# A helical minibinder against a phage integrase family recombinase

The surface covered by this binder is made of several helices and the loops beside them, with aliphatic and aromatic side chains lying among charged ones. It belongs to a site-specific recombinase of the phage integrase family from Burkholderiaceae.

The target sequence, possibly a single domain of the protein: MILAAGAVARQPHLRNFVRLALSTGCRKNELLALEWHRVDFERSLFRLECEHTKNGKRRLVPLNSGALLALRDQRDWVARHCAGSEWVFASSSGRRVGNLQKGFVAACARAGIENFRIHDLRHTFASWLVMEGVSLYVVKDLLGHSSITVAERYAHLSPDHGREAVQKLLPL

The starting design, a 64-residue minibinder that meets the target with two helices: SIYKRMLRRARRRYRKQLRIWRENRASGEFTEKSDEFFRRLIAGFRLAFIILEELVRREEEAAQ

A model of the two together, with the target as the first chain:
């Protein structure tokens, strides 16, 4: 029972999927379709192609240090345990992972986390950025939204900008 | 380490958001949509803690 509480953290492919989702905000299917040749470790980004995004448009996804560490750990795992697959998230046979939902839900349940879907990781990503003072327009772009209206749901998480903002003025 | 710093920041943010959520419920400004929003936010923090704590443990074991 105690061992079950950490299952999401101890399963490398699930752990790294969650790490990547939380650090990039990408949709489940965007991450599951990711191939190693689209990941550029030197430029700290990966590319989503038109056929992999909801709006049909290519998108460059910036990677912070946590995302890069997760990708490096995932690459080592795939090389050792997934037949050196071209897919970032691969089965032991090297084929693309089709569905992580069952394992994710089970791991969440063991940790006492209910009614939390893979898509909710994207909600967490957006919330954390707004809490850090990132503008809603930047959050919209990072999420790949076509409209700011979708990002406005996070606006109430922003720091109090009014009082802080006027403090940045020159004291005349 | 990076993971320890991330964990400390995340814990501060978590406690702040949990306090806001509780205050909103106590003040009568609660809505079902607002409650659901905060529930999802808190769950995301808890998942991150589970992962970050494991990463810290693995980092410390590798240093020994």
């Amino acid at each position: 029972m105690i061992l079950a509480a950490g299952a999401v953290a101890r399963q490398p492919h699930l752990r790294n999927f969650v790490r990547l989702a939380l650090s990039t905000g990408c949709r489940k299917n965007e991450l599951l379709a990711l191939e190693w040749h689209r990941v550029d470790f030197e430029r700290s980004l990966f590319r989503l192609e038109c056929e992999h995004t909801k709006n049909g448009k290519r998108r460059l996804v910036p990677l912070n240090s946590g995302a890069l560490l997760a990708l490096r750990d995932q690459r080592d795992w795939v090389a050792r345990h997934c037949a050196g697959s071209e897919w970032v998230f691969a089965s032991s046979s090297g084929r693309r992972v089709g569905n992580l939902q069952k394992g994710f839900v089970a791991a969440c349940a063991r940790a006492g986390i209910e009614n939390f879907r893979i898509h909710d990781l994207r909600h967490t990503f957006a919330s954390w950025l707004v809490m850090e003072g990132v503008s809603l327009y930047v959050v919209k772009d990072l999420l790949g939204h076509s409209s700011i209206t979708v990002a406005e749901r996070y606006a109430h998480l922003s720091p109090d900008h009014g009082r802080e903002a006027v403090q940045k003025l020159l004291p005349l | 380490s990076i993971y320890k710093r991330m964990l400390r920041r995340a814990r501060r943010r978590y406690r702040k958001q949990l306090r806001i959520w509780r205050e909103n419920r106590a003040s009568g400004e609660f809505t079902e949509k607002s409650d659901e929003f905060f529930r999802r936010l808190i769950a995301g923090f808890r998942l991150a803690f589970i992962i970050l704590e494991e990463l810290v443990r693995r980092e410390e074991e590798a240093a020994q």

Nothing here is measured in an experiment: structures and binding effects alike are computational predictions. Each step makes one or more replacements in the incumbent, the best design so far, and is judged against it.

## The end of helix 2 and the neighbouring hydrophobic patch

Step 1 is Arg58Glu, and predicted affinity is about unchanged. Binder Arg58, near the end of helix 2, sits close to another positive side chain, target Arg15. Glutamate turns that pairing into a salt bridge, and binder Glu54 gains a hydrogen bond to the backbone of target Val8. The chemistry looks favourable, so the contacts do not explain the flat result. The starting design remains the incumbent.

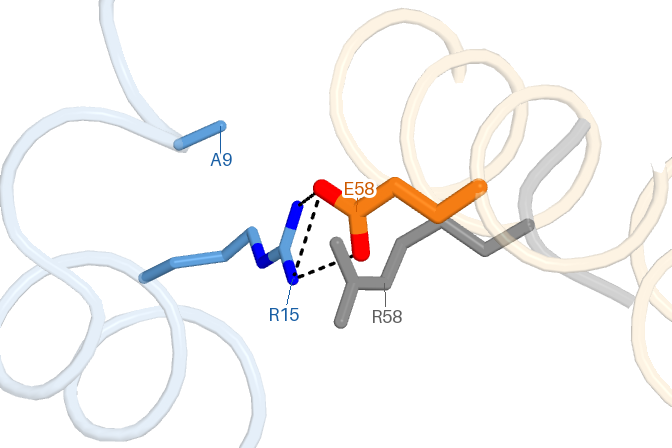
Arg58Glu beside target Ala9 and Arg15, with the old side chain in gray, the new one in orange and target residues in blue. Dashes in these pictures mark polar contacts in a single prediction; the text goes by what most predictions agree on, which may be fewer bonds.

With Leu47Phe/Leu55Arg in step 2, predicted affinity falls steeply. Binder Leu47 rests in a hydrophobic patch formed by target Val8, Val18, Phe104 and Ile113, and phenylalanine extends these contacts to Cys108 and Phe116. Binder Leu55 lies against target Arg19. An arginine in its place forms a salt bridge with target Asp73 but brings positive charge next to Arg19, and the binder as a whole changes position. Crowding of the patch or charge repulsion could be responsible, and neither replacement is kept.

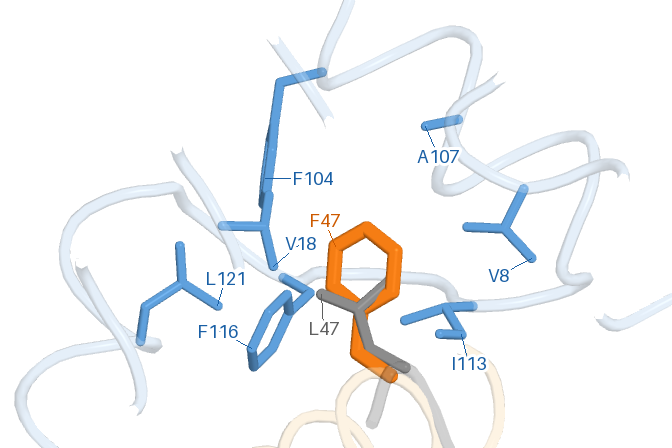
Leu47Phe among target Val8, Val18, Phe104, Ile113 and Phe116.

## Along helix 2, between target Trp128 and Arg15

Step 3, Phe45Asn, gives a design that is expected to be a stronger binder. Binder Phe45 leans against target Trp128. Asparagine preserves that contact and adds a hydrogen bond to the tryptophan, which a phenyl ring cannot make in the same way.

Helix 1 adjusts as well. Binder Arg13 gives up its salt bridge with target Glu132 to lie against Trp128, binder Lys16 meets target Met131, and binder Gln17 hydrogen-bonds to target Ser127. A plausible reading is that a smaller, polar side chain lets both helices settle around the tryptophan. This variant becomes the incumbent.

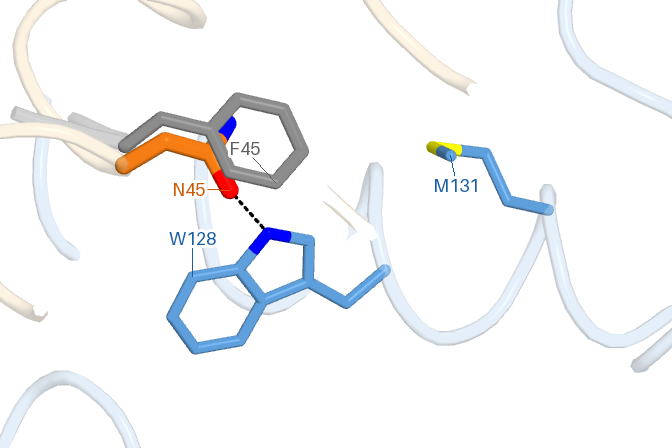
Phe45Asn next to target Trp128 and Met131.

Step 4 introduces Phe30Ala/Arg58Glu, and predicted affinity rises. Position 30 lies in the binder's loop and has no lasting contact with the target as either residue. Binder Glu58 again replaces a like-charge pairing with a salt bridge to target Arg15. Elsewhere, binder Met6 reaches target Ser65, binder Ile50 reaches target Ala111, and binder Glu54 hydrogen-bonds to the backbone of target Gly6.

The salt bridge is a tempting explanation, but Arg58Glu alone makes no clear difference in the starting design, and Phe30Ala is not tested alone. The gain belongs to the pair in this background, and both join Phe45Asn in the incumbent.

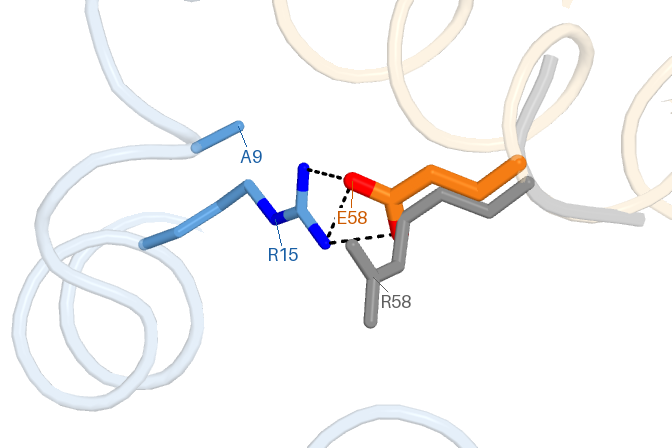
Arg58Glu with target Ala9 and Arg15.

## The middle of helix 2

Leu41Ser/Gly44Tyr, step 5, ranks far lower. Binder Gly44 only grazes target Phe116, Thr124 and Trp128. Tyrosine presses against these residues, reaches target Leu121 and Leu22, and hydrogen-bonds to the Leu22 backbone. Serine at binder position 41 trades leucine's packing against target His123 and Ser127 for a hydrogen bond to Ser127.

Meanwhile, binder Gln17 and Asn45 lose their hydrogen bonds to the target. The large ring may wedge the surfaces apart, or the missing leucine may matter. New contacts at one position can come at the expense of others, and the incumbent stays.

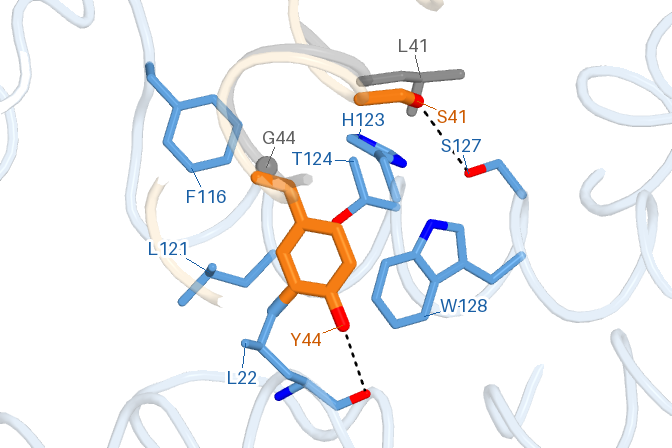
Gly44Tyr and Leu41Ser facing target Leu22, Phe116, His123, Thr124, Ser127 and Trp128.

In step 6, Gly44Ile/Ile51Tyr makes the design much less likely to bind, by the model. Where the binder had glycine, a branched isoleucine now contacts target Phe116, Leu121, Thr124 and Trp128. Binder Tyr51 retains the contacts of Ile51 with target Arg15 and Val18 but loses those with Val8 and Arg19. The binder sits differently, and helix 1 gives up contacts with target Ser65, Ser127 and Met131.

The variant is dropped. Steps 5 and 6 together suggest little room at position 44, although each carries a second replacement that could account for the loss.

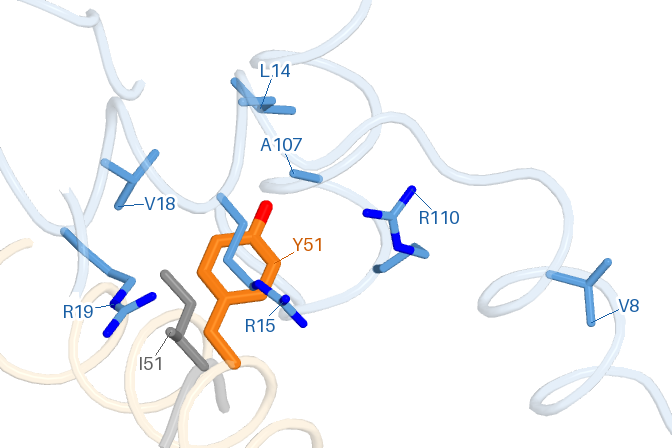
Ile51Tyr near target Val8, Arg15, Val18 and Arg19.

## The edge around target Met131 and Leu157

Step 7 tries Gln17Phe, which ranks about level with the incumbent. This helix 1 position loses its hydrogen bond to target Ser127, stays against Met131 and now reaches Leu157. Added nonpolar contact may offset the lost polar one. Glutamine is retained.

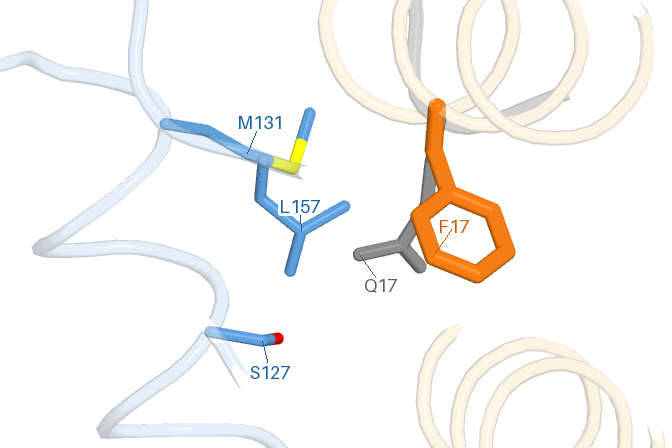
Gln17Phe beside target Ser127, Met131 and Leu157.

After Ile2Val/Phe37Leu in step 8, predicted affinity holds steady. At the start of helix 1, valine touches target Leu69 just as isoleucine does. In helix 2, binder Phe37 rests against target Tyr154 and Leu157, whereas leucine only skims target Arg153, Tyr154 and His156. The smaller side chains bring no evident cost or benefit and are not carried forward.

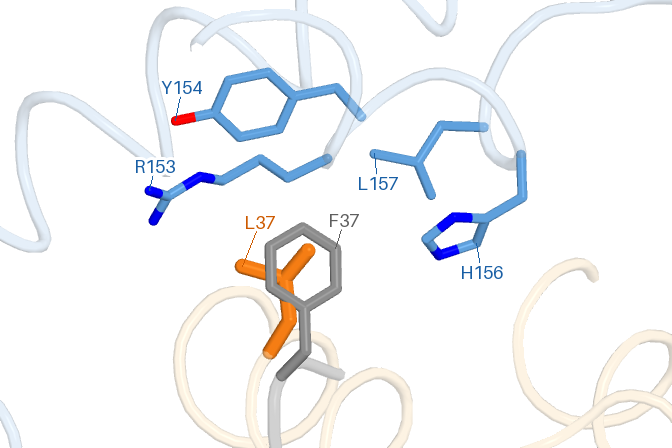
Phe37Leu with target Arg153, Tyr154, His156 and Leu157.

Step 9 makes Phe37Leu alone, and the ranking again hardly moves. The ring's packing against target Tyr154 and Leu157 gives way to glancing contact with Arg153 and His156. With the replacement isolated, it appears that this packing contributes little. The incumbent is unchanged.

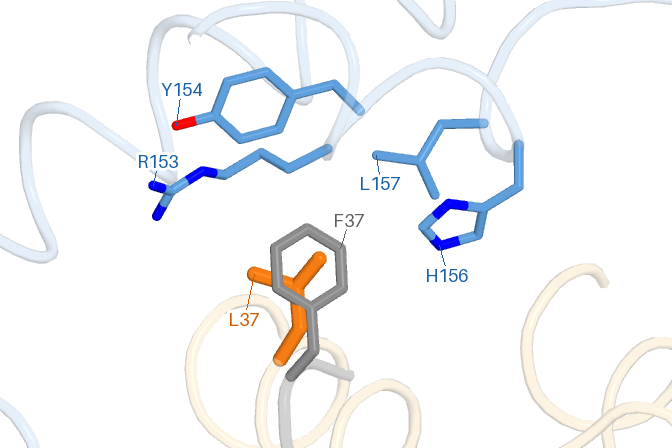
Phe37Leu opposite target Arg153, Tyr154, His156 and Leu157.

Lys16Arg, step 10, is expected to bind about as well as the incumbent. Both of these long, positive side chains lie along target Met131 and hydrogen-bond to its backbone, so they seem to do the same job. Binder Arg40 loses a hydrogen bond to the backbone of target Asn115 without apparent penalty. Lysine stays.

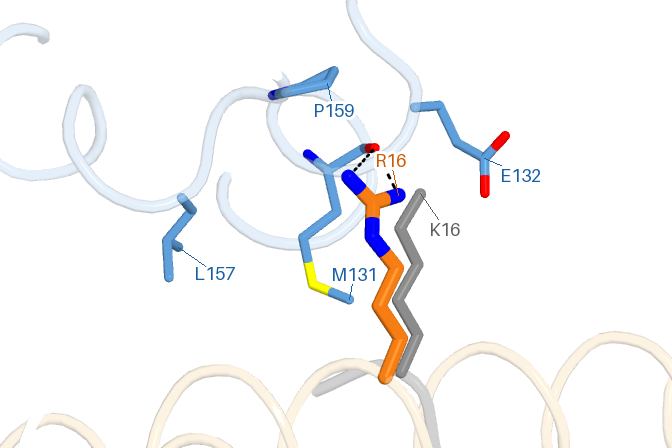
Lys16Arg near target Met131, Glu132, Leu157 and Pro159.

In step 11, Phe37Tyr leaves predicted affinity much the same. Tyrosine, with its added hydroxyl, hydrogen-bonds to the backbone of target Arg153 and lies against His156 instead of Tyr154 and Leu157. Binder Ile20 takes over from binder Phe38 in touching target Leu157. This looks like an even exchange, and it is not adopted.

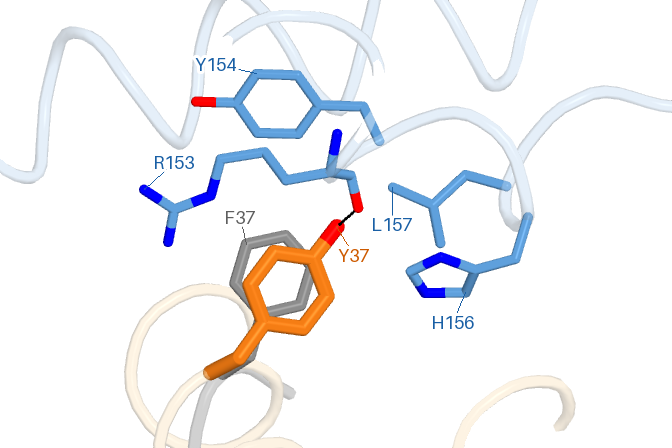
Phe37Tyr alongside target Arg153, Tyr154, His156 and Leu157.

## The flanks of both helices

Step 12 is Asn45Ser, and by the model the design is about as likely to bind. Serine keeps the hydrogen bond to target Trp128 but loses asparagine's packing there, while binder Gln17 no longer bonds to target Ser127. Since serine matches asparagine and asparagine outranks phenylalanine, small size, hydrogen bonding or both probably suit this position. Asn45 remains.

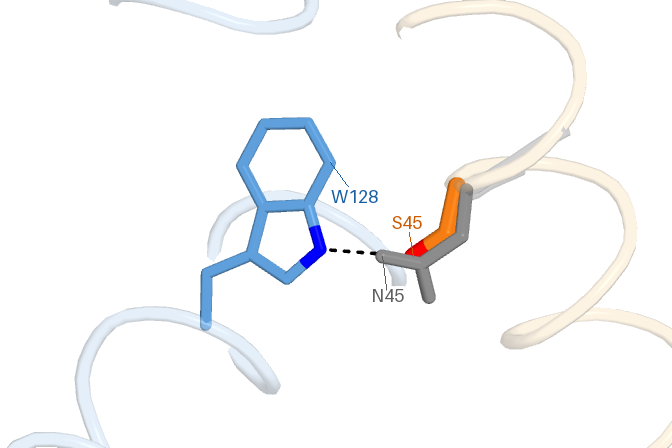
Asn45Ser beside target Trp128.

Glu53Asp in step 13 has no clear effect on predicted affinity. Neither side chain at this helix 2 position engages the target consistently, and the negative charge is conserved, so the interface has little to respond to. The incumbent keeps glutamate.

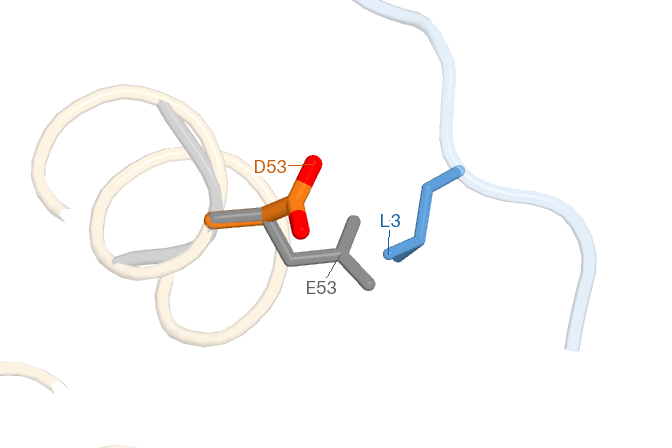
Glu53Asp shown with target Leu3.

Step 14, Tyr3Leu, ranks alongside the incumbent. Binder Tyr3 hydrogen-bonds to target Arg19 and rests on Leu69. Leucine has no hydroxyl for that bond and only brushes Leu69. The contact of binder Met6 with target Ser65 also disappears, as does the bond from binder Gln17 to target Ser127. These helix 1 interactions seem dispensable, but with no gain the replacement is set aside.

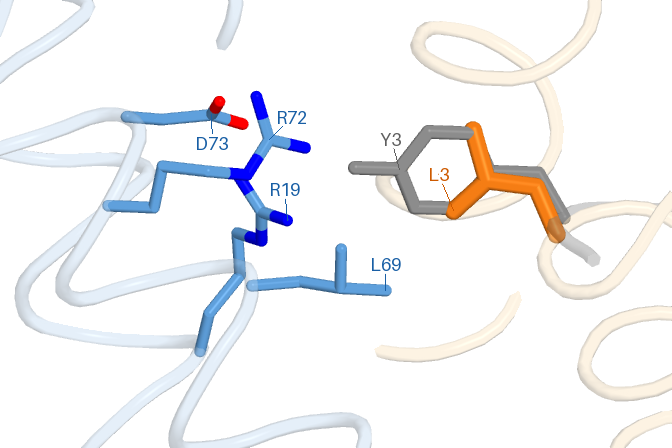
Tyr3Leu near target Arg19, Leu69, Arg72 and Asp73.

With Phe37Tyr/Glu53Leu in step 15, predicted affinity is essentially level. Binder Tyr37 touches target His156 in place of Tyr154 and Leu157. Binder Leu53, like the glutamate before it, finds no regular partner on the target, which suggests that the charge there matters little. Neither is kept.

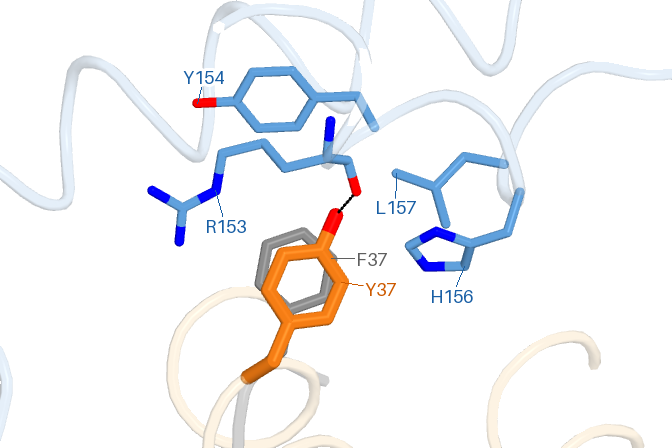
Phe37Tyr facing target Arg153, Tyr154, His156 and Leu157.

For Phe37Tyr/Leu55Tyr, step 16, predicted affinity is lower. Binder Tyr37 hydrogen-bonds to the backbone of target Arg153 and contacts Tyr154 and His156. Binder Tyr55 preserves leucine's contacts with target Arg15 and Arg19 and adds hydrogen bonds to them and to target Asn16. However, binder Glu54 loses its bond to the backbone of target Gly6, and binder Met6 leaves target Ser65.

Because Phe37Tyr alone is neutral in this same incumbent, Leu55Tyr is the likely cause, perhaps because the larger ring disturbs the fit of its neighbours. The variant is discarded.

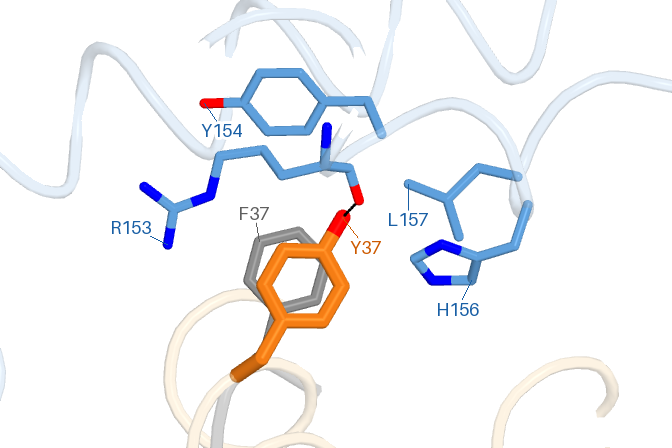
Phe37Tyr with target Arg153, Tyr154, His156 and Leu157 around it.

Step 17 makes Gln17Ile, and the design is expected to be neither a stronger nor a weaker binder. Isoleucine keeps the contact with target Met131 and gives up the hydrogen bond to Ser127, while binder Leu41 exchanges target His123 for Thr124. As with phenylalanine at position 17, the hydrogen bond appears optional. The incumbent stands.

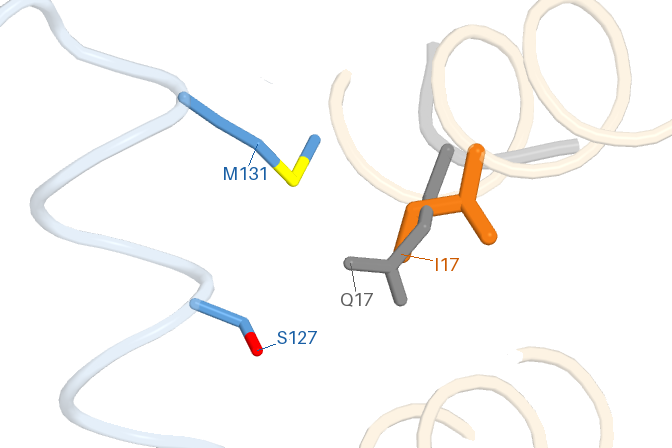
Gln17Ile next to target Ser127 and Met131.

## The interface as a whole

The best design overall is the incumbent from step 4, carrying Phe30Ala/Phe45Asn/Arg58Glu. Its predicted affinity is far higher than that of the starting design, and its interface is modelled with confidence.

Its sequence: SIYKRMLRRARRRYRKQLRIWRENRASGEATEKSDEFFRRLIAGNRLAFIILEELVREEEEAAQ

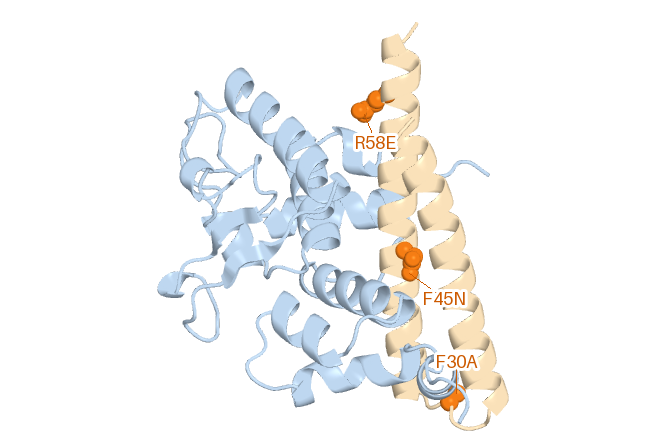
The whole complex, with the target in pale blue, the binder in pale orange and the side chains of Phe30Ala/Phe45Asn/Arg58Glu as orange spheres.

The predictions favour an interface carried mainly by helix 2. Aliphatic binder residues cover one end: Leu47 against target Val18, Phe104, Ile113 and Phe116, Ile51 against target Val8 and Val18, and Leu55 along target Arg15 and Arg19. In the middle, the favoured design keeps Leu41 and Gly44, with a small hydrogen-bonding residue at position 45, asparagine or serine, facing target Trp128. Binder Arg40 pairs with target Asp120, and binder Glu54 and Glu58 pair with target Arg15, although positions 40 and 54 are never varied and Glu58 improves the ranking only in the step that includes Ala30.

Binder positions 2, 3, 16, 17, 37 and 53 tolerate the replacements tried without predicted gain. The predictions disfavour designs with bulk at position 44, aromatic rings at 45, 47, 51 or 55, arginine at 55 or serine at 41, with the caution that most of these appear only in pairs. On this surface, the model seems to reward side chains that fit the available space more than those that simply add contacts.